The binder covered a surface built mostly from β-strands of its target, a lipoprotein from Cyanobacteriota. Small and hydrophobic side chains shared this surface with serines, and charged residues lay along the strands and in neighboring loops. All structures and outcomes described here are predictions from a structural model, plausible but not checked by experiment.

The target sequence, possibly a single domain of the protein, was: MIRVALLFSLVLVTGCSSPRPTPRPDLNGLLRQSVNSRRDPSLGGRWLASLGQRNGRERVELIDLRNRSPVPLPGLNRADAQPISVSVSGDGQRLAVVQQREDRTELVLYRRKIGATQRLPLDPPGVPRSVSLDGSGRRLAVQVSRNGRWDVDLIRLP

The starting design was a 64-residue minibinder: HRPKYRATLRKDGSLVVERLADDPDDDNEVVAVVPAIPSGKAGFKLLAAAIFNLGDDLEVVIEE

Co-folded model of the target and the binder:
């Protein structure tokens, strides 16, 4: 009797319980399909941004998860740029993108209402690798390579 | 103000999140470990989420 109680106590000590995510079966099915064909997913509210392939090229894609429809992104997927990281704001109106051009890697902010990108400078200069927008779309975290080491830059956006 | 958490982005791209002990002589509690993946992006994306949600409660360490 006493030895069984000690074994149960040992099991409790090993359980710093990882919180189990609550399953969302409708989202799980959608995400499984998306993960097989998509890179770098970013969820903002009910908006899913990712890097997908079309006609052998990487491109930024945005899906409205309410109706599972793709969202047009005019002015974003240029033929001379290859996206390598994407993040979407909670309202789905802003996308931060790291994209490679022939001779440089650049960080851009895409505003859906304007249909245009704005290059965001890095100070000091560095090579951006990854981006994350917060829910408001006014704070941006950027993973930057400088002199062979990683930095994280925080950029405030109007 | 004293932070309650520390997130360390390691050289290999993994992320370790600790809850800081109230007594600095006590051990901190590891509350999450995100292993490195080939892209290195999972650790960064979770670090960014921690920064945005925890603010001044989070100390950020980028391993040299």
């Amino acid at each position: 009797m006493i030895r069984v109680a000690l074994l149960f106590s040992l099991v409790l000590v090993t359980g710093c319980s990882s919180p189990r995510p609550t399953p969302r079966p409708d989202l799980n099915g959608l995400l499984r399909q998306s993960v097989n064909s998509r890179r770098d997913p970013s969820l903002g509210g009910r908006w899913l941004a990712s890097l997908g392939q079309r006609n052998g090229r990487e491109r930024v894609e945005l899906i409205d998860l309410r109706n599972r429809s793709p969202v047009p992104l005019p002015g974003l997927n240029r033929a001379d740029a290859q996206p390598i990281s994407v993040s979407v704001s909670g309202d789905g109106q802003r996308l931060a993108v790291v994209q490679q051009r022939e001779d440089r890697t650049e960080l851009v902010l895409y505003r859906r209402k304007i249909g245009a990108t704005q290059r965001l400078p890095l100070d000091p200069p560095g090579v951006p690798r990854s981006v994350s927008l917060d829910g408001s779309g006014r704070r941006l975290a950027v993973q930057v390579s400088r002199n062979g080491r990683w930095d994280v830059d925080l950029i405030r956006l109007p | 103000h004293r932070p309650k958490y520390r997130a360390t982005l390691r050289k290999d791209g993994s992320l370790v999140v600790e809850r800081l002990a109230d007594d600095p002589d006590d051990d901190n509690e590891v509350v999450a470990v995100v292993p490195a993946i080939p892209s290195g992006k999972a650790g960064f994306k979770l670090l960014a989420a921690a920064i945005f949600n925890l603010g001044d409660d989070l100390e950020v360490v980028i391993e040299e």

Most starting contacts came from the binder's helix. Phe44 lay against target Ser130, Val131, Ala141, Val142, Gln143 and Val152, while Phe52 covered target Ser132 to Asp134 and Arg139 to Ala141. Lys41 hydrogen-bonded to the backbone of target Ile84, close to the like charge of target Arg39, and Lys45 formed a salt bridge with target Asp40. Ile51 rested on target Leu154, and Ile62, in the binder's fourth strand, on target Val152. Each variant was compared with the incumbent, the best design up to that point. Residues belong to the binder unless marked as the target's.

The first variant, Leu46Ala, was favored by the calculation and became the incumbent. Neither side chain at this helix position kept a contact with the target, so the effect was probably indirect. The binder shifted, and Lys41 gained packing against target Arg129.

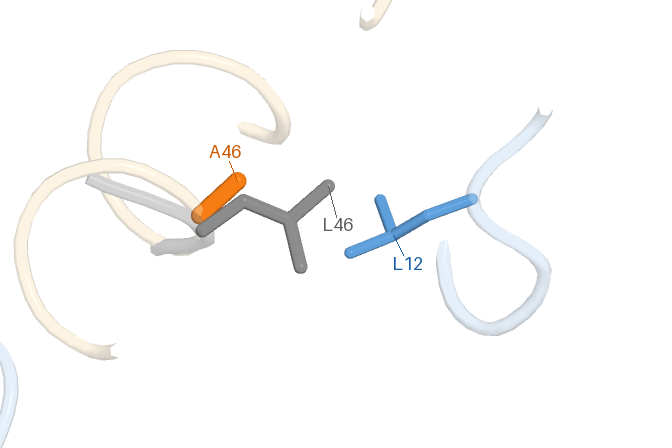
Leu46Ala near target Leu12, with the old binder overlaid on the new pose, the old side chain in gray, the new one in orange and the target in blue. Throughout, dashed lines are the polar contacts of just the one model drawn; a bond that most other predictions lack is treated as absent in the text.

Lys41Ser left predicted binding about the same and was not kept. Lysine had reached the backbone of target Ile84 and lain along target Ser85, Arg129 and Ser130. In a shifted pose, the short serine hydrogen-bonded to target Asp40 instead, apparently an even trade.

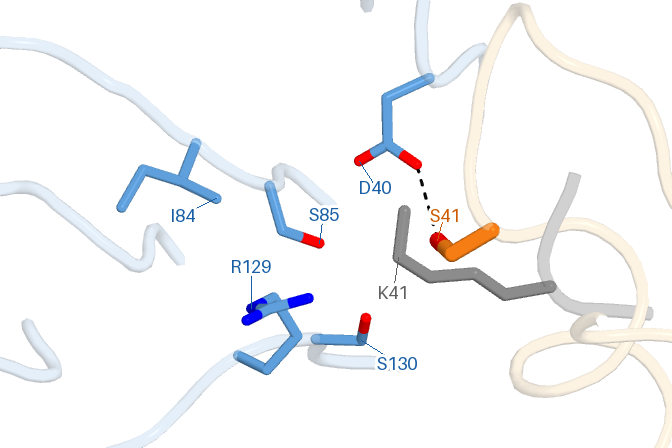
Lys41Ser with target Asp40, Ile84, Ser85, Arg129 and Ser130.

With Ile37Met/Lys41Val/Leu47Gln/Phe52Glu, the modelled interaction got far weaker. The binder could not be placed reliably, so only the old contacts offered clues. Ile37 had made no lasting contact and Leu47 had only grazed target Val152, but valine could not supply Lys41's side-chain hydrogen bond, and glutamate put a negative charge where Phe52 had met target Leu133 and Asp134. Either could have been costly, though the effects were not separated.

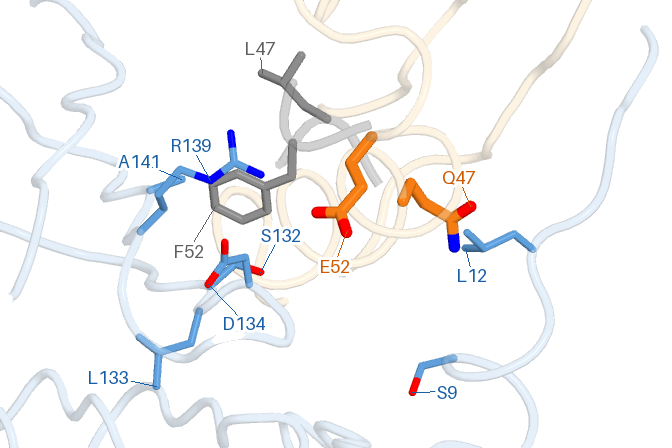
Phe52Glu and Leu47Gln overlaid on the earlier pose, with target residues including Leu12, Leu133, Asp134 and Arg139.

The calculation was essentially indifferent to Ile37Asp, and the incumbent stayed. Neither residue in this loop engaged the target. The binder moved and Lys41 lost its packing on target Ser85, Arg129 and Ser130, suggesting that this packing was dispensable or compensated elsewhere.

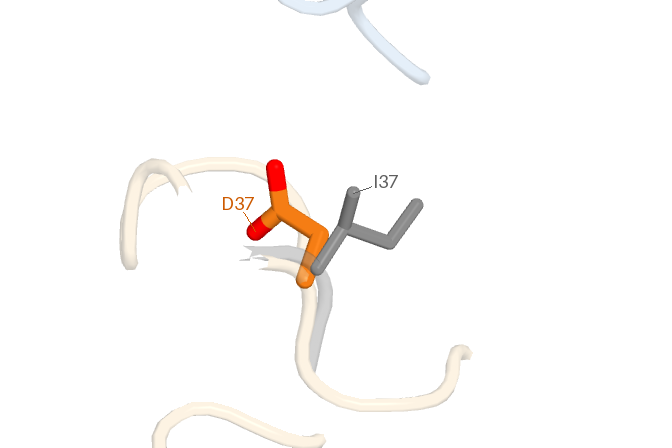
Ile37Asp, with the old binder overlaid on the new pose and no target residue near enough to draw.

Ala48Lys was strongly disfavored by the calculation. The alanine, on the helix between the two interface phenylalanines, had just brushed target Ser132 and Ala141. With lysine, no dependable pose emerged, probably because a long, charged side chain was hard to bury where the helix ran so close to the target.

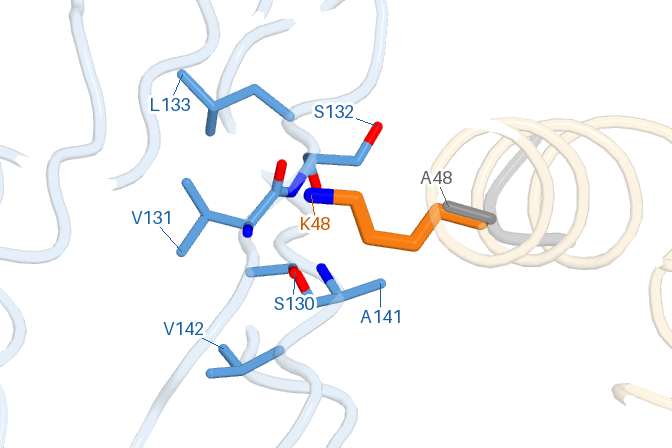
Ala48Lys overlaid on the earlier pose, with target Ser130 to Leu133, Ala141 and Val142.

Predicted binding was stronger with Glu64Gln, which joined Leu46Ala in the incumbent. The C-terminal glutamate had only skimmed target Gly148. In a shifted pose, glutamine lay against target Arg149 and hydrogen-bonded to the backbone of target Trp150. An amide can donate a hydrogen bond where a carboxylate cannot, which may explain the gain.

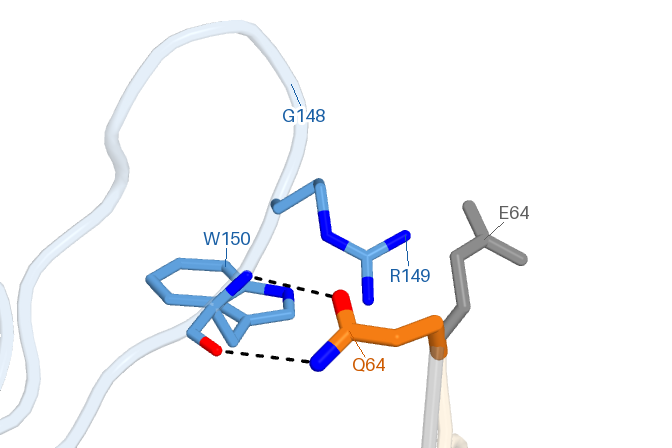
Glu64Gln with target Gly148, Arg149 and Trp150.

Asn53Glu made no appreciable difference to the modelled interaction and was set aside. Neither residue at this helix position held a contact with the target, so the added charge presumably had little to act on.

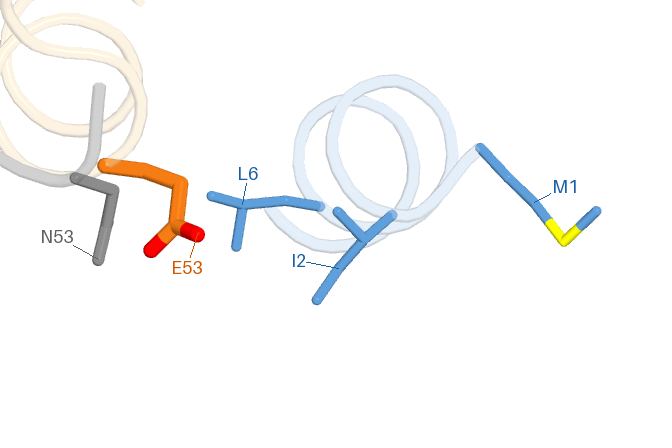
Asn53Glu with target Met1, Ile2 and Leu6.

The combination Ser39His/Phe44Ile/Ile51Ser/Leu54Phe made predicted binding far weaker, and its placement was uncertain. Ser39 had shared a backbone hydrogen bond with target Asp40, while Leu54 had no regular partner. Replacing the broad ring of Phe44 with a branched chain, and the hydrophobic cover over target Leu154 with serine, plausibly removed important packing, but no single substitution could be blamed.

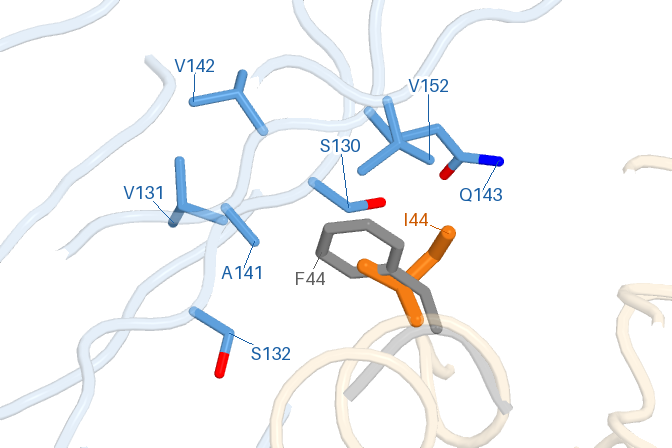
Phe44Ile overlaid on the earlier pose, with target Ser130 to Ser132, Ala141 to Gln143 and Val152.

Phe52Ser alone was heavily disfavored by the calculation. The ring had spread over target Leu133, Asp134, Arg139, Leu140 and Ala141, and without it no reliable pose remained. Serine could in principle have kept the backbone hydrogen bond to target Arg139, so the loss pointed to the packing of the side chain.

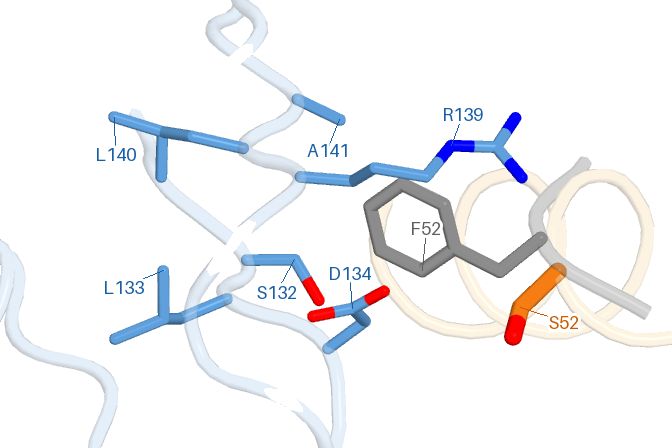
Phe52Ser with target Ser132 to Asp134 and Arg139 to Ala141.

For Gly40Arg/Phe44Gln/Lys45Leu/Ala49Trp, the modelled interaction got much weaker, with no trustworthy bound arrangement. Glutamine made the Phe44 site polar, and leucine could reproduce neither Lys45's salt bridge to target Asp40 nor its hydrogen bonds to the backbone of target Asp40, Pro41 and Val86. Bulk also arrived at Gly40 and Ala49, which had made little or no contact. Any of these changes might have contributed.

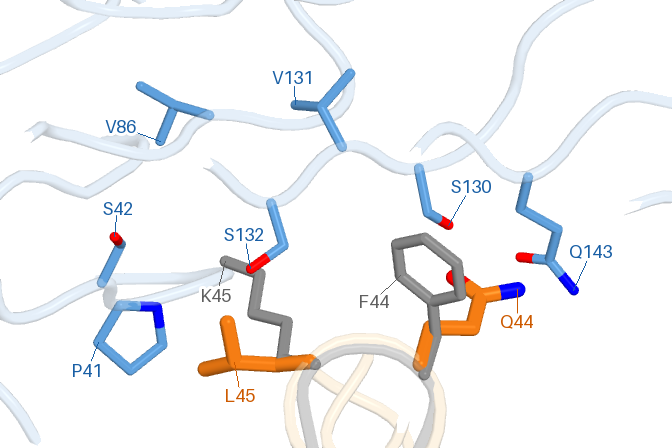
Lys45Leu and Phe44Gln overlaid on the earlier pose, with target residues including Pro41, Val86, Ser130 and Gln143.

Gln64Thr weakened predicted binding, so glutamine stayed. The binder shifted, and threonine still leaned on target Arg149 but lacked the hydrogen bond to the backbone of target Trp150. Taken with the glutamate result, this suggested that the position needed a donor with enough reach.

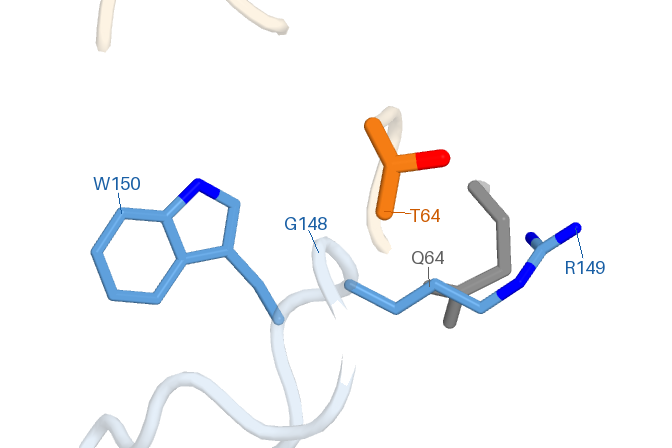
Gln64Thr with target Gly148, Arg149 and Trp150.

The calculation strongly disfavored Ala48Tyr and found no convincing pose for it. Tyrosine is uncharged, so charge alone could not explain the sensitivity of this position. The space beside target Ser132 and Ala141 seemed ill suited to a large side chain with a polar tip.

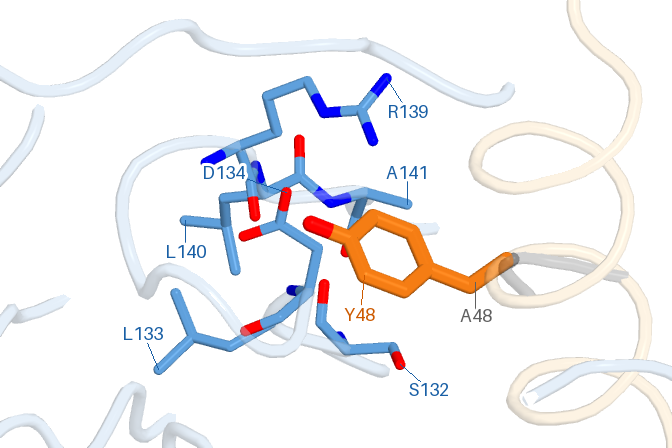
Ala48Tyr overlaid on the earlier pose, with target Ser132 to Asp134 and Arg139 to Ala141.

Lys41Ser, now on the incumbent carrying Gln64, again left predicted binding essentially unchanged and was not retained. The pose shifted, and serine kept a backbone hydrogen bond to target Asp40 while adding one from its side chain. That apparently offset the lost contacts with target Ile84, Ser85, Arg129 and Ser130.

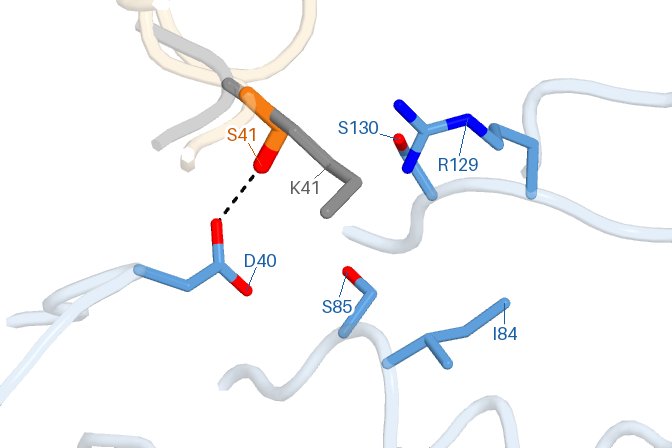
Lys41Ser among target Asp40, Ile84, Ser85, Arg129 and Ser130.

Predicted binding was far weaker for Val33Asn/Ser39Ala/Ala50Leu/Phe52Tyr, which could not be positioned with confidence. Tyrosine added a hydroxyl to the well-packed Phe52 ring, perhaps with no room or partner for it. However, Ser39 had bonded through its backbone to target Asp40, and Val33 and Ala50, though without steady target contacts, could have mattered to the binder's fold. The cause remained unresolved.

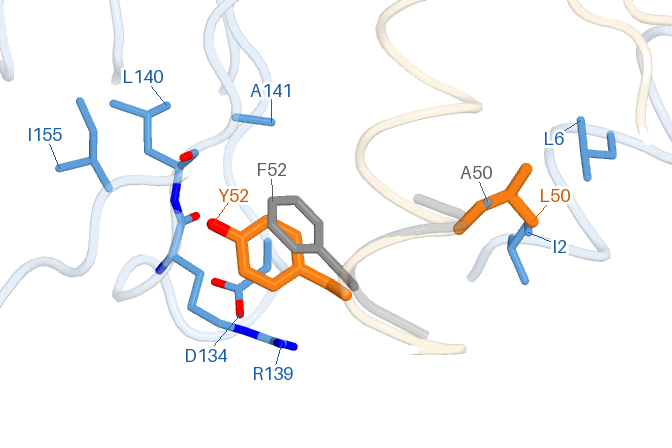
Phe52Tyr and Ala50Leu overlaid on the earlier pose, with target residues including Ile2, Leu6, Asp134 and Arg139.

With Gly13Gln/Ile37Val/Lys41His/Asn53Glu, the modelled interaction got stronger, and all four substitutions entered the incumbent. Gln13, in the second strand, reached target Gln143 with a hydrogen bond that glycine had not made. His41 preserved lysine's packing and its bond to the backbone of target Ile84, while also resting on target Asp40 and hydrogen-bonding to target Ser130.

As the binder shifted, the backbones of Ser39 and Gly40 bonded to target Arg39 and Arg129, respectively. Ser39 gave up its bond to target Asp40, and Lys45 its bonds to the backbone of target Asp40 and Pro41. Val37 and Glu53 made no persistent contacts, and Asn53Glu alone had been neutral, so Gln13 and His41 were the likelier contributors, although neither was isolated.

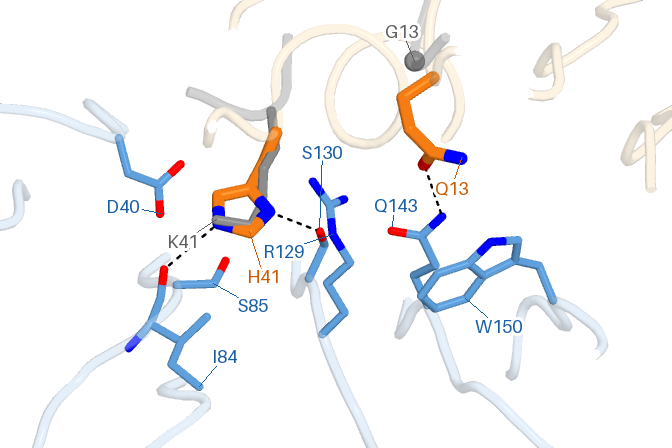
Lys41His and Gly13Gln with target Asp40, Ile84, Ser85, Arg129, Ser130, Gln143 and Trp150.

Gln13Gly/Val31Ile/His41Asn/Ile62Val was disfavored by the calculation. Glycine lost the bond to target Gln143. Asn41 hydrogen-bonded to target Asp40 and Ser130 but no longer reached target Ile84, Ser85 or Arg129, and the shorter Val62 touched target Trp150 while losing target Val152. Position 31 stayed out of the interface. The pose moved, and the hydrogen bonds of Ser39, Gly40 and Lys45 reverted to their earlier pattern. Several losses may therefore have added up.

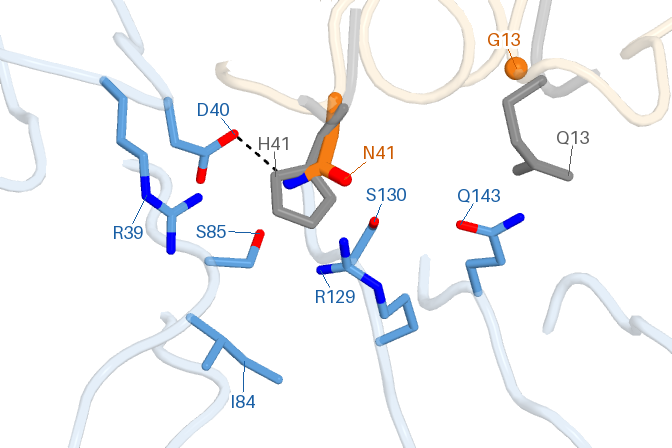
His41Asn and Gln13Gly with target Arg39, Asp40, Ile84, Ser85, Arg129, Ser130 and Gln143.

Ala48Phe gave weaker predicted binding, and alanine remained. Unlike lysine and tyrosine, phenylalanine allowed a defined pose, contacting target Val131, Ser132, Ala141 to Gln143 and Val152. Phe44, Lys45 and Phe52 gained contacts too. Yet the binder shifted, and Gln13, Ser39 and Gly40 lost their hydrogen bonds to the target. The added packing seemed to cost more elsewhere than it returned locally.

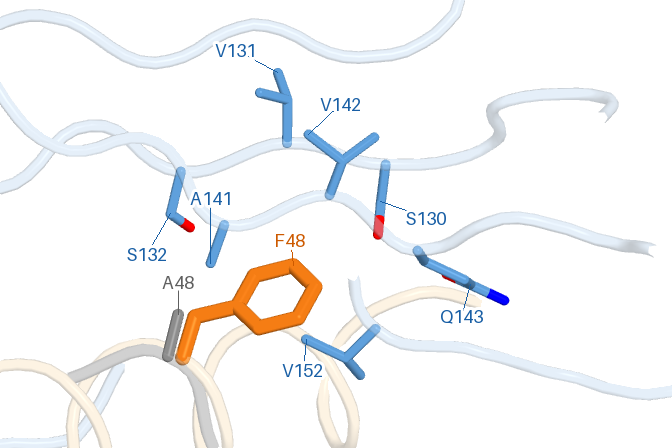
Ala48Phe with target Ser130 to Ser132, Ala141 to Gln143 and Val152.

The best design overall carried Gly13Gln/Ile37Val/Lys41His/Leu46Ala/Asn53Glu/Glu64Gln. Its predicted binding was far stronger than that of the start, and its interface was modelled with confidence.

Its sequence was: HRPKYRATLRKDQSLVVERLADDPDDDNEVVAVVPAVPSGHAGFKALAAAIFELGDDLEVVIEQ

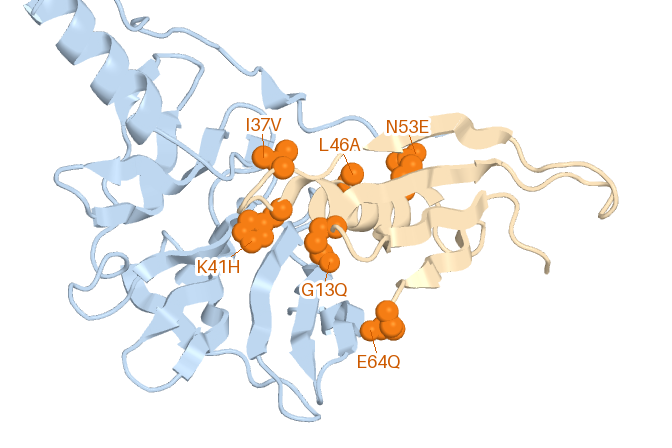
The whole final complex, with the target in pale blue, the binder in pale orange and side chains that differ from the start as orange spheres.

Against this target, the predictions favored a helix that laid Phe44 and Phe52 across the strands around target Ala141, supported by Ile51 on target Leu154 and Ile62 on target Trp150 and Val152. The evidence was most direct for Phe52, since the others were changed only in combinations, as was Lys45, the salt-bridge partner of target Asp40. Alanine was preferred to every larger residue tried at position 48, and to leucine at position 46.

Around that core, the predictions favored neutral hydrogen-bonding side chains with sufficient reach: Gln64 for the backbone of target Trp150 and, less certainly, Gln13 for target Gln143 together with His41 for target Ile84 and Ser130. Position 41 accepted lysine and serine about equally, and positions 37 and 53 tolerated an acidic residue. The changes to avoid, by these predictions, were small or polar replacements for the phenylalanines, a short or acidic side chain at position 64, and bulk at position 48, even when it added contacts.